Mutating a nanobody against a Paenibacillus glutamate ligase domain

The chemical problem at this site was its mixed surface. A helix offered the flat face of a tyrosine and a greasy isoleucine, a neighbouring strand offered backbone groups for hydrogen bonding, and charged side chains lay around both. A binder had to cover the nonpolar parts without leaving buried polar groups unpaired.

The target was a glutamate ligase domain-containing protein from Paenibacillus, possibly just one domain of it: MTGYNDKHLVIGDMLELGDHEEEFHRVIGKNLDPDKINYIYTFGDLSYHIASEAIKRYPTGAVKTFKDKMGLANALNQAIKKNDVILLKASRGIQIDSIIPFLMK

The starting binder was a 125-residue nanobody: QVQLVESGGGSVQAGGSLRLSCAASGTISDIFLMGWFRQAPGKEREGVAALIIPDGTTYYADSVKGRFTVSLDNAKNTVYLQMNSLKPEDTALYYCAAIKYGEAVTLFNPNYDYWGQGTQVTVSA

Predicted structure:
């Protein structure tokens, strides 16, 4: 049990992947490790496939899906504790970083 | 709030078929996942099938794969469980359950946010 920091991955759609978009997102989910990334928050129409795979290994309560940015920001504000880390990943067009102003504590 | 109402339970002989329905009402546009659970007397509630609403992807417990099919009728806001080749071991109270976007997601863990009251399925030898 190293560190007191939980790591929260906020992951949105990865766009422009052609015919293999769904499988790409599923592969991401299959490779997520709850010992390295403790909480998963997906945003978008493709990224929920990450959640569908991650829930096979993640404990109950650790994975959530979203389709609106305000709901996502609210959930993060309620879950994040002192010294936690937030990782944001998505294609540029998703503008997942637009939630950052709403994460003020 | 989401309300879930199951129907279609009954008695059938082994080898028979039944179709359960789960009608959803209320704030249903926010539902991400629908699941079917069952509970036999003296046993814990167990997950049977799940359906991801946005794309219809389905998941099944090993004990029912190839025999049960879950499907969605968007026009009626209704999820179905088609149960074929029924066995006495399938006898249970069957529940429909739902998870909304923003809530913790699981497939077969009974930690779902919304539940119906259940419908009884009895399979005689």
């Amino acid at each position: 049990m190293t560190g007191y920091n939980d790591k929260h991955l906020v992951i949105g759609d990865m766009l422009e992947l052609g015919d293999h978009e769904e499988e790409f997102h599923r592969v991401i989910g299959k490779n997520l490790d709850p010992d390295k990334i403790n909480y998963i928050y997906t945003f978008g129409d493709l990224s929920y496939h990450i959640a569908s795979e991650a829930i096979k290994r993640y404990p109950t309560g650790a994975v959530k899906t979203f389709k609106d940015k305000m709901g996502l920001a609210n959930a993060l504000n309620q879950a994040i504790k002192k010294n936690d880390v937030i990782l944001l990943k998505a294609s540029r067009g998703i503008q997942i970083d637009s939630i950052i102003p709403f994460l003020m504590k | 709030q989401v309300q879930l109402v199951e129907s279609g339970g009954g008695s059938v002989q082994a080898g028979g078929s039944l179709r359960l329905s789960c009608a959803a009402s209320g704030t249903i546009s926010d539902i991400f996942l629908m699941g079917w659970f069952r509970q036999a007397p003296g046993k814990e509630r167990e997950g049977v099938a799940a359906l991801i609403i946005p794309d219809g992807t389905t998941y099944y417990a090993d004990s029912v794969k190839g025999r049960f099919t879950v499907s969605l009728d968007n026009a009626k806001n209704t999820v179905y469980l088609q149960m074929n080749s029924l066995k006495p071991e399938d006898t249970a109270l069957y529940y429909c359950a739902a998870i909304k976007y923003g809530e913790a997601v699981t497939l077969f863990n009974p930690n779902y946010d919304y539940w119906g009251q259940g419908t009884q399925v009895t399979v005689s030898a």

All structures and outcomes here are computer predictions, and none was measured. Numbering runs sequentially along each chain, not by an antibody scheme. Mutations are always in the binder, and each mutant was made from and compared with the template, meaning the best design up to that point.

I52V changed a CDR2 isoleucine that rested against the target's helix residue Y48. The mutant's predicted binding was diminished, so the template stayed. The valine only grazed the target's S52. Being one carbon shorter, it probably could not reach far enough to cover the tyrosine ring.

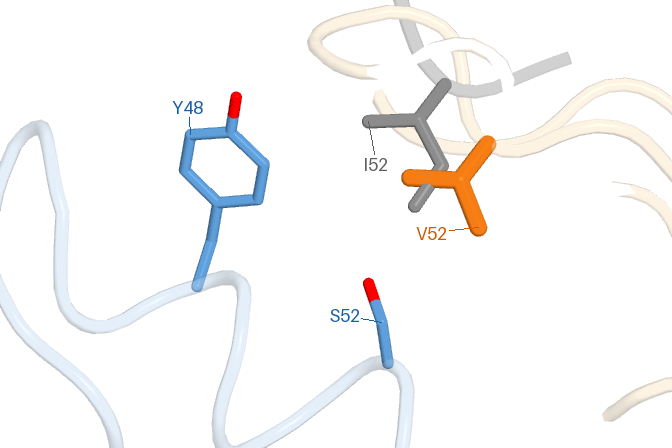
I52V near the target's Y48 and S52, with the old side chain in gray, the new one in orange and target residues in blue. Each close-up shows one of several predicted models, with close polar atoms joined by dashes; the text follows the consensus of the predictions, so the two can differ.

P54T replaced a CDR2 proline that also leaned on the target's Y48. The prediction was severely impaired binding, and the mutation was dropped. No reliable bound arrangement emerged, so there were no new contacts to read. A short, branched, polar side chain may have suited this spot beside the ring poorly.

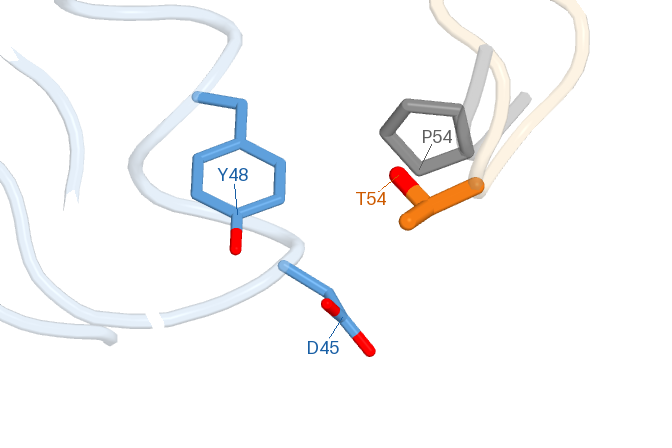
P54T with the target's D45 and Y48.

G102K put a long, charged side chain on a CDR3 glycine whose backbone hydrogen-bonded to that of the target's strand residue T65. This greatly weakened predicted affinity and was not kept. The binder had no dependable placement. Backbone pairing brings two chains close, so there may have been no room for lysine, or the loop may have needed a bend that glycine makes easily.

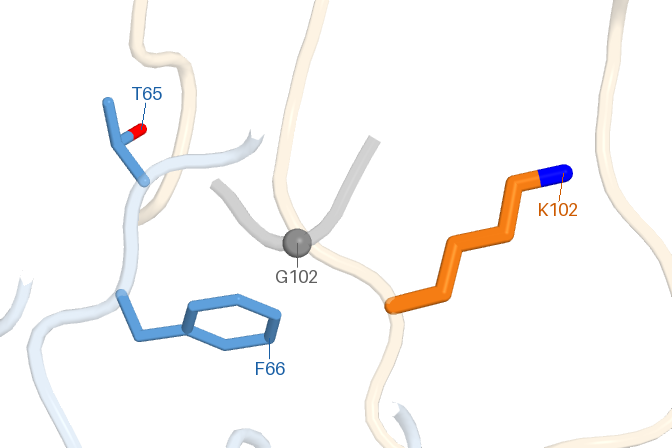
G102K laid onto the template's pose, with the target's T65 and F66.

A104G removed a CDR3 methyl group that sat against the target's loop residue G61. With it applied, modelled binding was about maintained, and the template was unchanged. The glycine brushed the target's G61, V63 and K64. The methyl apparently contributed little.

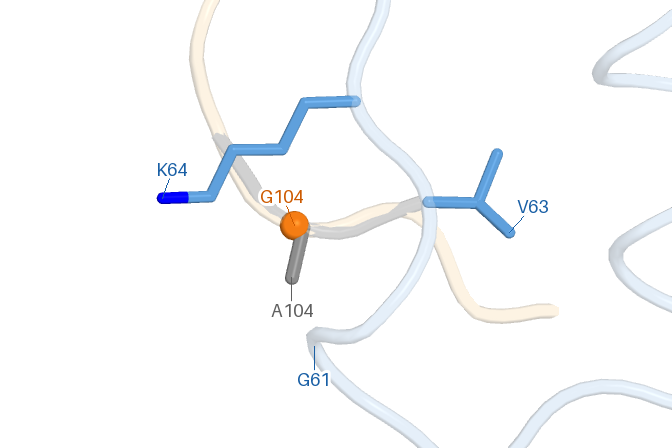
A104G beside the target's G61, V63 and K64.

Y101I swapped out a CDR3 tyrosine that lay across the target's T65, F66 and K67. Afterwards the binder was expected to bind far more loosely, so the tyrosine stayed. No trustworthy complex was obtained. Isoleucine is hydrophobic, but its compact, branched shape probably could not cover three residues as the broad tyrosine side chain had.

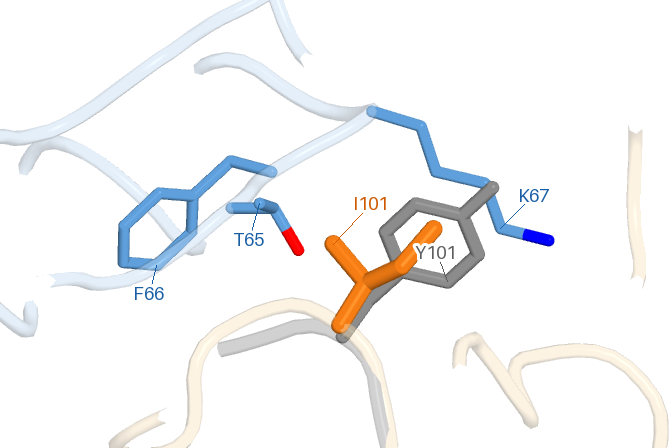
Y101I superimposed on the template's pose, with the target's T65, F66 and K67.

L107D changed a CDR3 leucine that was in contact with the target's helix residue I55. This binder was predicted to bind much more weakly than the template and was discarded. Its position on the target was uncertain. A carboxylate pressed against isoleucine would give up water and gain no polar partner, which plausibly explains the loss.

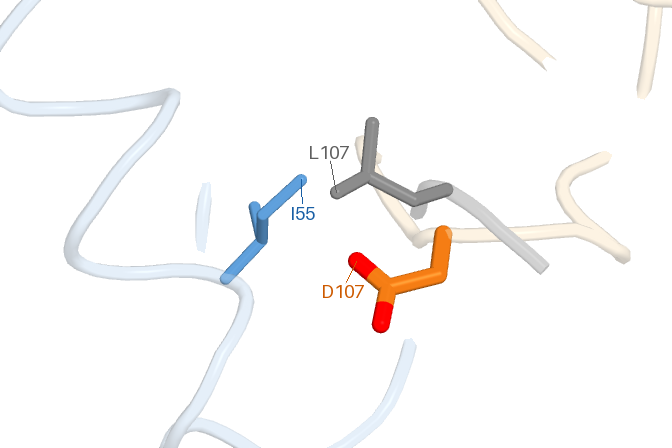
L107D next to the target's I55.

D30G and Y101F came together. The CDR1 aspartate had only skimmed the target's K67, while the tyrosine covered the target's T65 to K67. The mutant's predicted binding was sharply diminished, and neither mutation was retained. No convincing complex formed in the model. Losing an acid near a lysine, loosening CDR1 or removing the tyrosine hydroxyl could each have mattered, and the pair did not separate them.

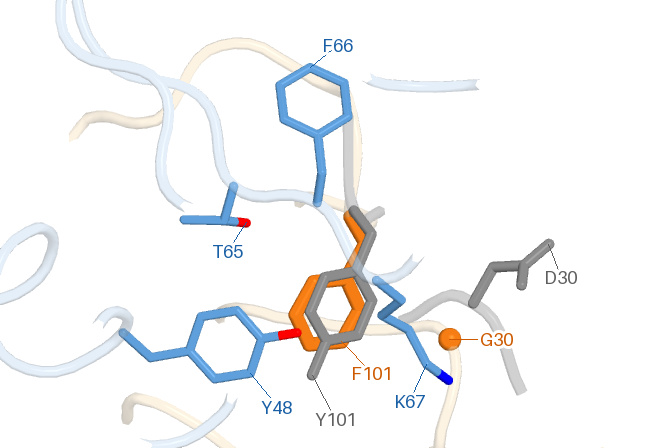
D30G and Y101F with the target's Y48, T65, F66 and K67.

Y59H put a smaller ring in place of a CDR2 tyrosine that lay against the target's K56. The prediction was improved binding, and this mutant became the template. The histidine made no consistent contact with the target, so the contacts did not explain the gain.

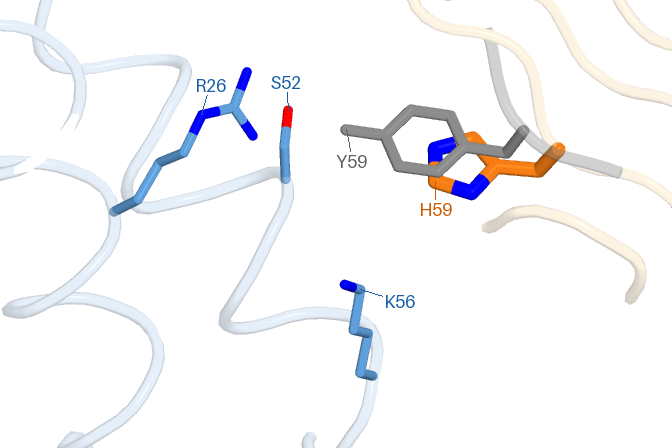
Y59H with the target's R26, S52 and K56.

P54K and V105L altered two loops at once. The proline touched the target's Y48, and the CDR3 valine sat against the target's I55 while pairing its backbone with the target's V63. Together they greatly improved predicted affinity, and both entered the template. K54 lay along the target's Y48 and D45 and formed a salt bridge with that aspartate. L105 kept the backbone bond and contacted the target's I55, V63, K64 and T65. Elsewhere, the binder's D55 gained a hydrogen bond to the target's Y48 but left H49, and the binder's N109 lost its bond to the target's T60.

Lysine has a nonpolar stem to lay on a ring and a charged tip to reach an acid, both of which threonine lacked, and leucine probably filled the space between helix and strand better than valine. Neither was tried alone, so the credit belonged to the pair.

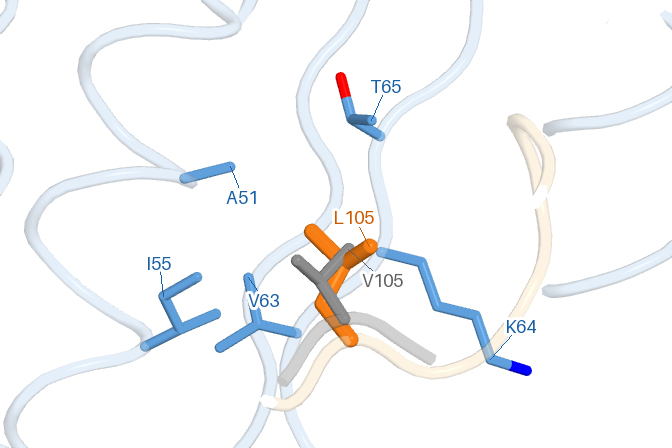
V105L among the target's A51, I55, V63, K64 and T65.

K54N and L105R revisited those positions, where the lysine bridged to the target's D45 and touched Y48, and the leucine lay between the target's I55 and its strand. With both applied, computed binding was much reduced, so K54 and L105 stayed. The model could not place this binder with confidence. Asparagine is short and neutral, and arginine would bring charge onto a nonpolar patch near the target's K64, so either could have been responsible.

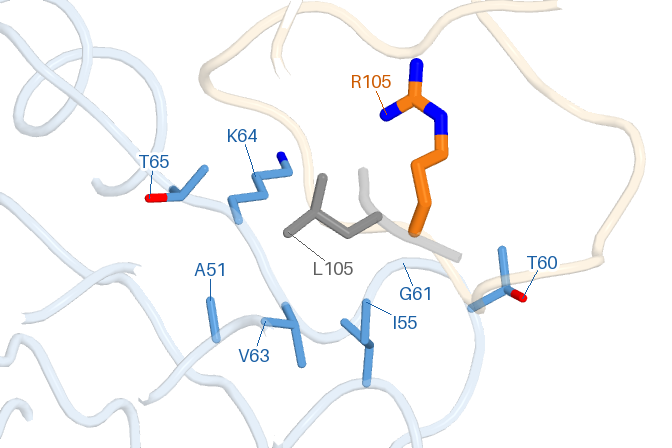
L105R laid onto the template's pose, with the target's A51, I55, T60, G61 and V63 to T65.

H59Y restored the original tyrosine where the histidine now just brushed the target's K56. After this mutation the binder was predicted to bind more tightly, and it became the template. Y59 rested on the target's K56 and hydrogen-bonded to the backbone of the target's S52. The binder's T57 also gained a hydrogen bond to the target's R26, and its L107 reached the target's K56. Since the opposite swap had helped earlier, the preference seemed to depend on context: K54 and L105 may have shifted the binder enough for the tyrosine hydroxyl to find a partner.

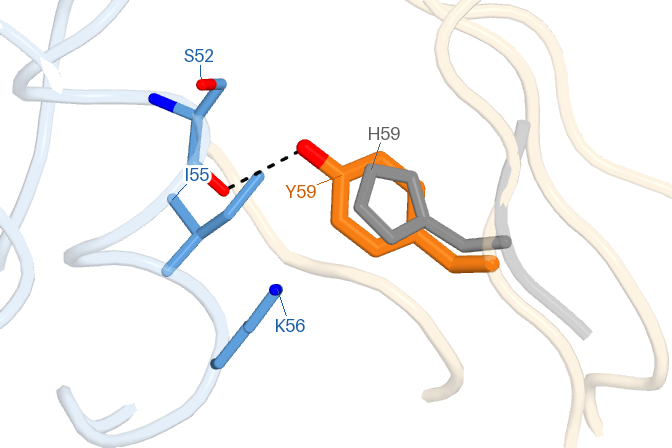
H59Y beside the target's S52, I55 and K56.

A104L and L105N changed adjacent CDR3 residues. The alanine had only light contact with the target's G61, V63 and K64, whereas the leucine sat against the target's I55, V63 and K64 and paired with the V63 backbone. This binder was predicted to bind far more weakly than the template and was set aside. It had no reliable bound position. An amide at 105 probably suited the nonpolar patch badly, though crowding from leucine at 104 could not be excluded.

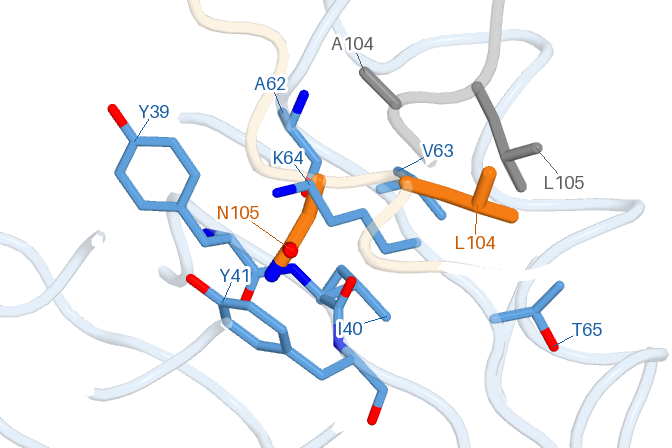
A104L and L105N superimposed on the template's pose, with the target's Y39 to Y41 and A62 to T65.

N111H replaced a CDR3 asparagine that touched the target's loop residue T60. The mutant's predicted binding was preserved, and the template stayed. Histidine made the same contact, suggesting that this edge position accepted either neutral polar side chain.

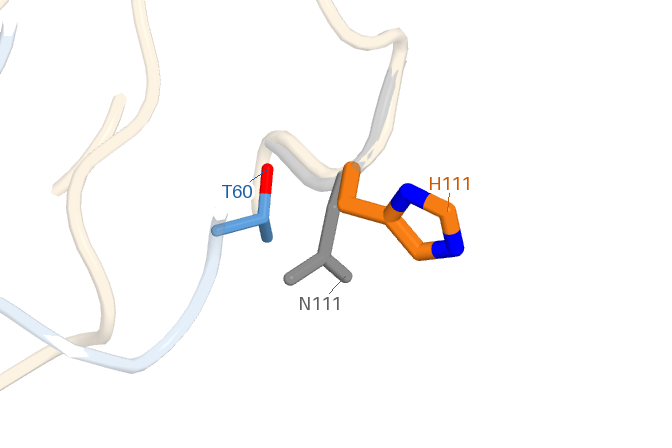
N111H next to the target's T60.

L105E and T106S changed the leucine lying on the target's I55, V63 and K64, and a CDR3 threonine that both touched and hydrogen-bonded to the target's T60. The prediction was badly impaired binding, and both were dropped. No dependable complex emerged. Serine keeps a hydroxyl, so burying glutamate's charge seemed the likelier cause, but the lost threonine methyl may also have counted.

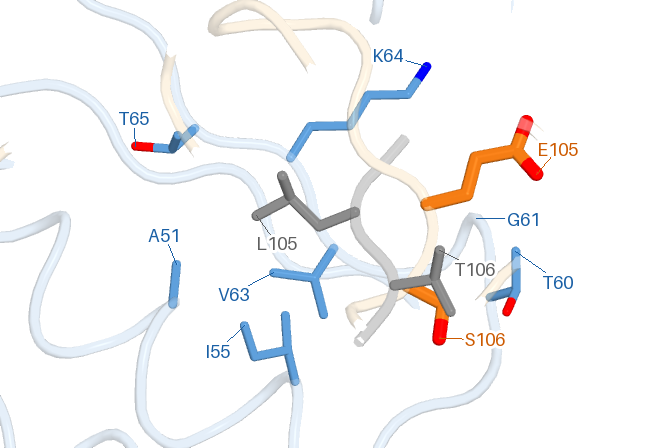
L105E and T106S laid onto the template's pose, with the target's A51, I55, T60, G61 and V63 to T65.

A104P put a rigid ring in place of the alanine that skimmed the target's G61, V63 and K64. It left predicted affinity about as it was and was not carried forward. The proline settled against the target's G61 and K64, the binder's L105 gained a backbone hydrogen bond with the target's G61, and the binder's N109 touched the target's T60. The extra contacts brought no clear benefit, and as with glycine, the position seemed tolerant of compact residues.

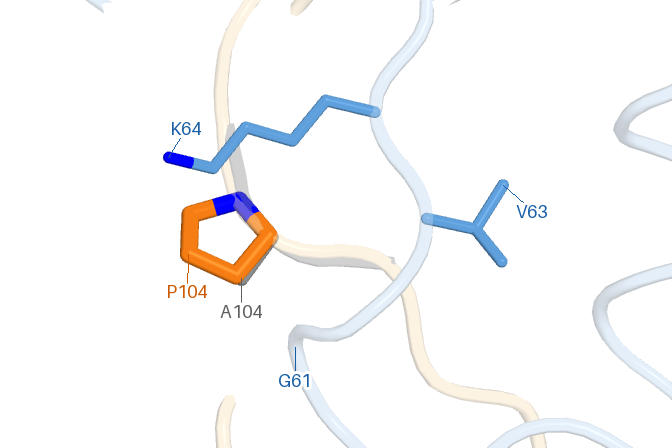
A104P with the target's G61, V63 and K64.

F32A and N111E replaced a CDR1 phenylalanine spanning the target's Y48 and T65, and the asparagine on the target's T60. With both applied, modelled binding was much reduced, and neither was kept. A32 and E111 only grazed those partners. The binder's D55 moved off the target's Y48 to hydrogen-bond with the target's H49 and S52, and the binder's Y101 lost the target's F66. Removing a ring that linked helix and strand probably let the interface slip, although the added acid may have contributed.

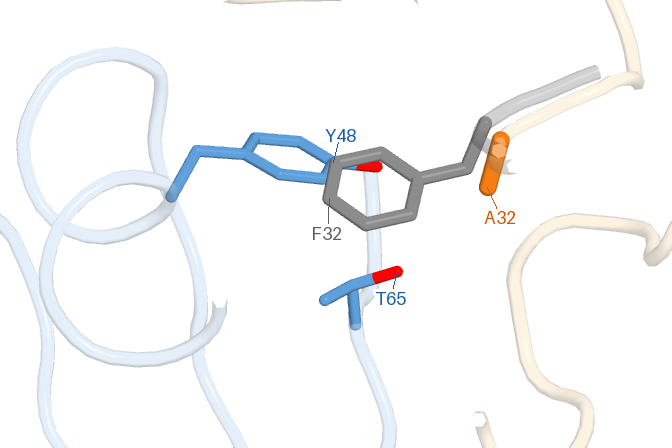
F32A with the target's Y48 and T65.

D55E and T106I changed two polar contacts. The CDR2 aspartate formed a salt bridge with the target's R26 and both touched and hydrogen-bonded to the target's Y48, while the threonine bonded to the target's T60. Afterwards the binder was expected to bind far more loosely, and the template stayed. Its placement was uncertain. Glutamate may have overshot the aspartate's partners, and isoleucine has no hydroxyl to offer, but their effects could not be separated.

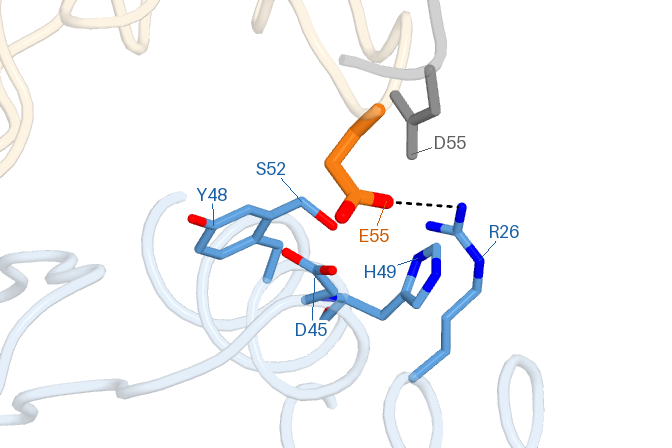
D55E with the target's R26, D45, Y48, H49 and S52.

The best design overall was the template left by H59Y. It differed from the start only by P54K and V105L, had a confidently modelled interface and was predicted to bind far better: QVQLVESGGGSVQAGGSLRLSCAASGTISDIFLMGWFRQAPGKEREGVAALIIKDGTTYYADSVKGRFTVSLDNAKNTVYLQMNSLKPEDTALYYCAAIKYGEALTLFNPNYDYWGQGTQVTVSA

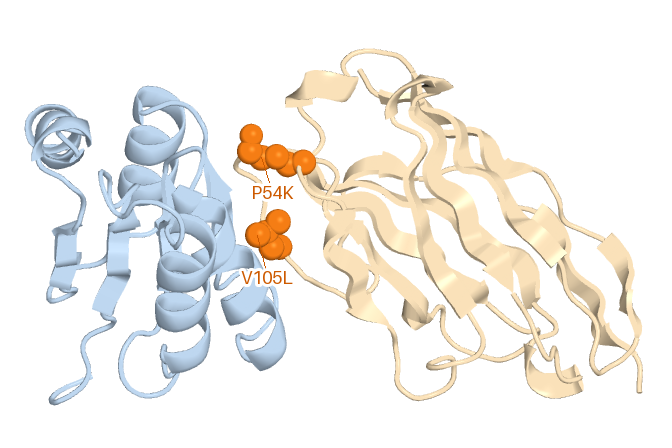
The final complex, with the target in pale blue, the binder in pale orange and the side chains that differ from the start as orange spheres.

On the helix side, the predictions favored surrounding the target's Y48 with an aromatic ring at binder position 32, a lysine at 54 that also reached the target's D45, and an aspartate at 55 that also reached the target's R26. Isoleucine was preferred to valine at 52. Once K54 and L105 were present, tyrosine at 59 suited the target's S52 backbone and K56.

On the strand side, they favored backbone pairing from the binder's G102 and L105 to the target's T65 and V63, tyrosine at 101 across the target's T65 to K67, and leucines at 105 and 107 over the target's I55. The best model also paired the binder's D30 with the target's K67 and its T106 with the target's T60. Binder position 104 accepted glycine, alanine or proline, and 111 accepted asparagine or histidine.

The predictions argued against charged or polar side chains at 105 and 107, lysine at 102, short polar residues at 54, and giving up the rings at 32 and 101. The preferences at 30, 32, 55, 105 and 106, and for lysine at 54, were less certain because they rested on paired mutations.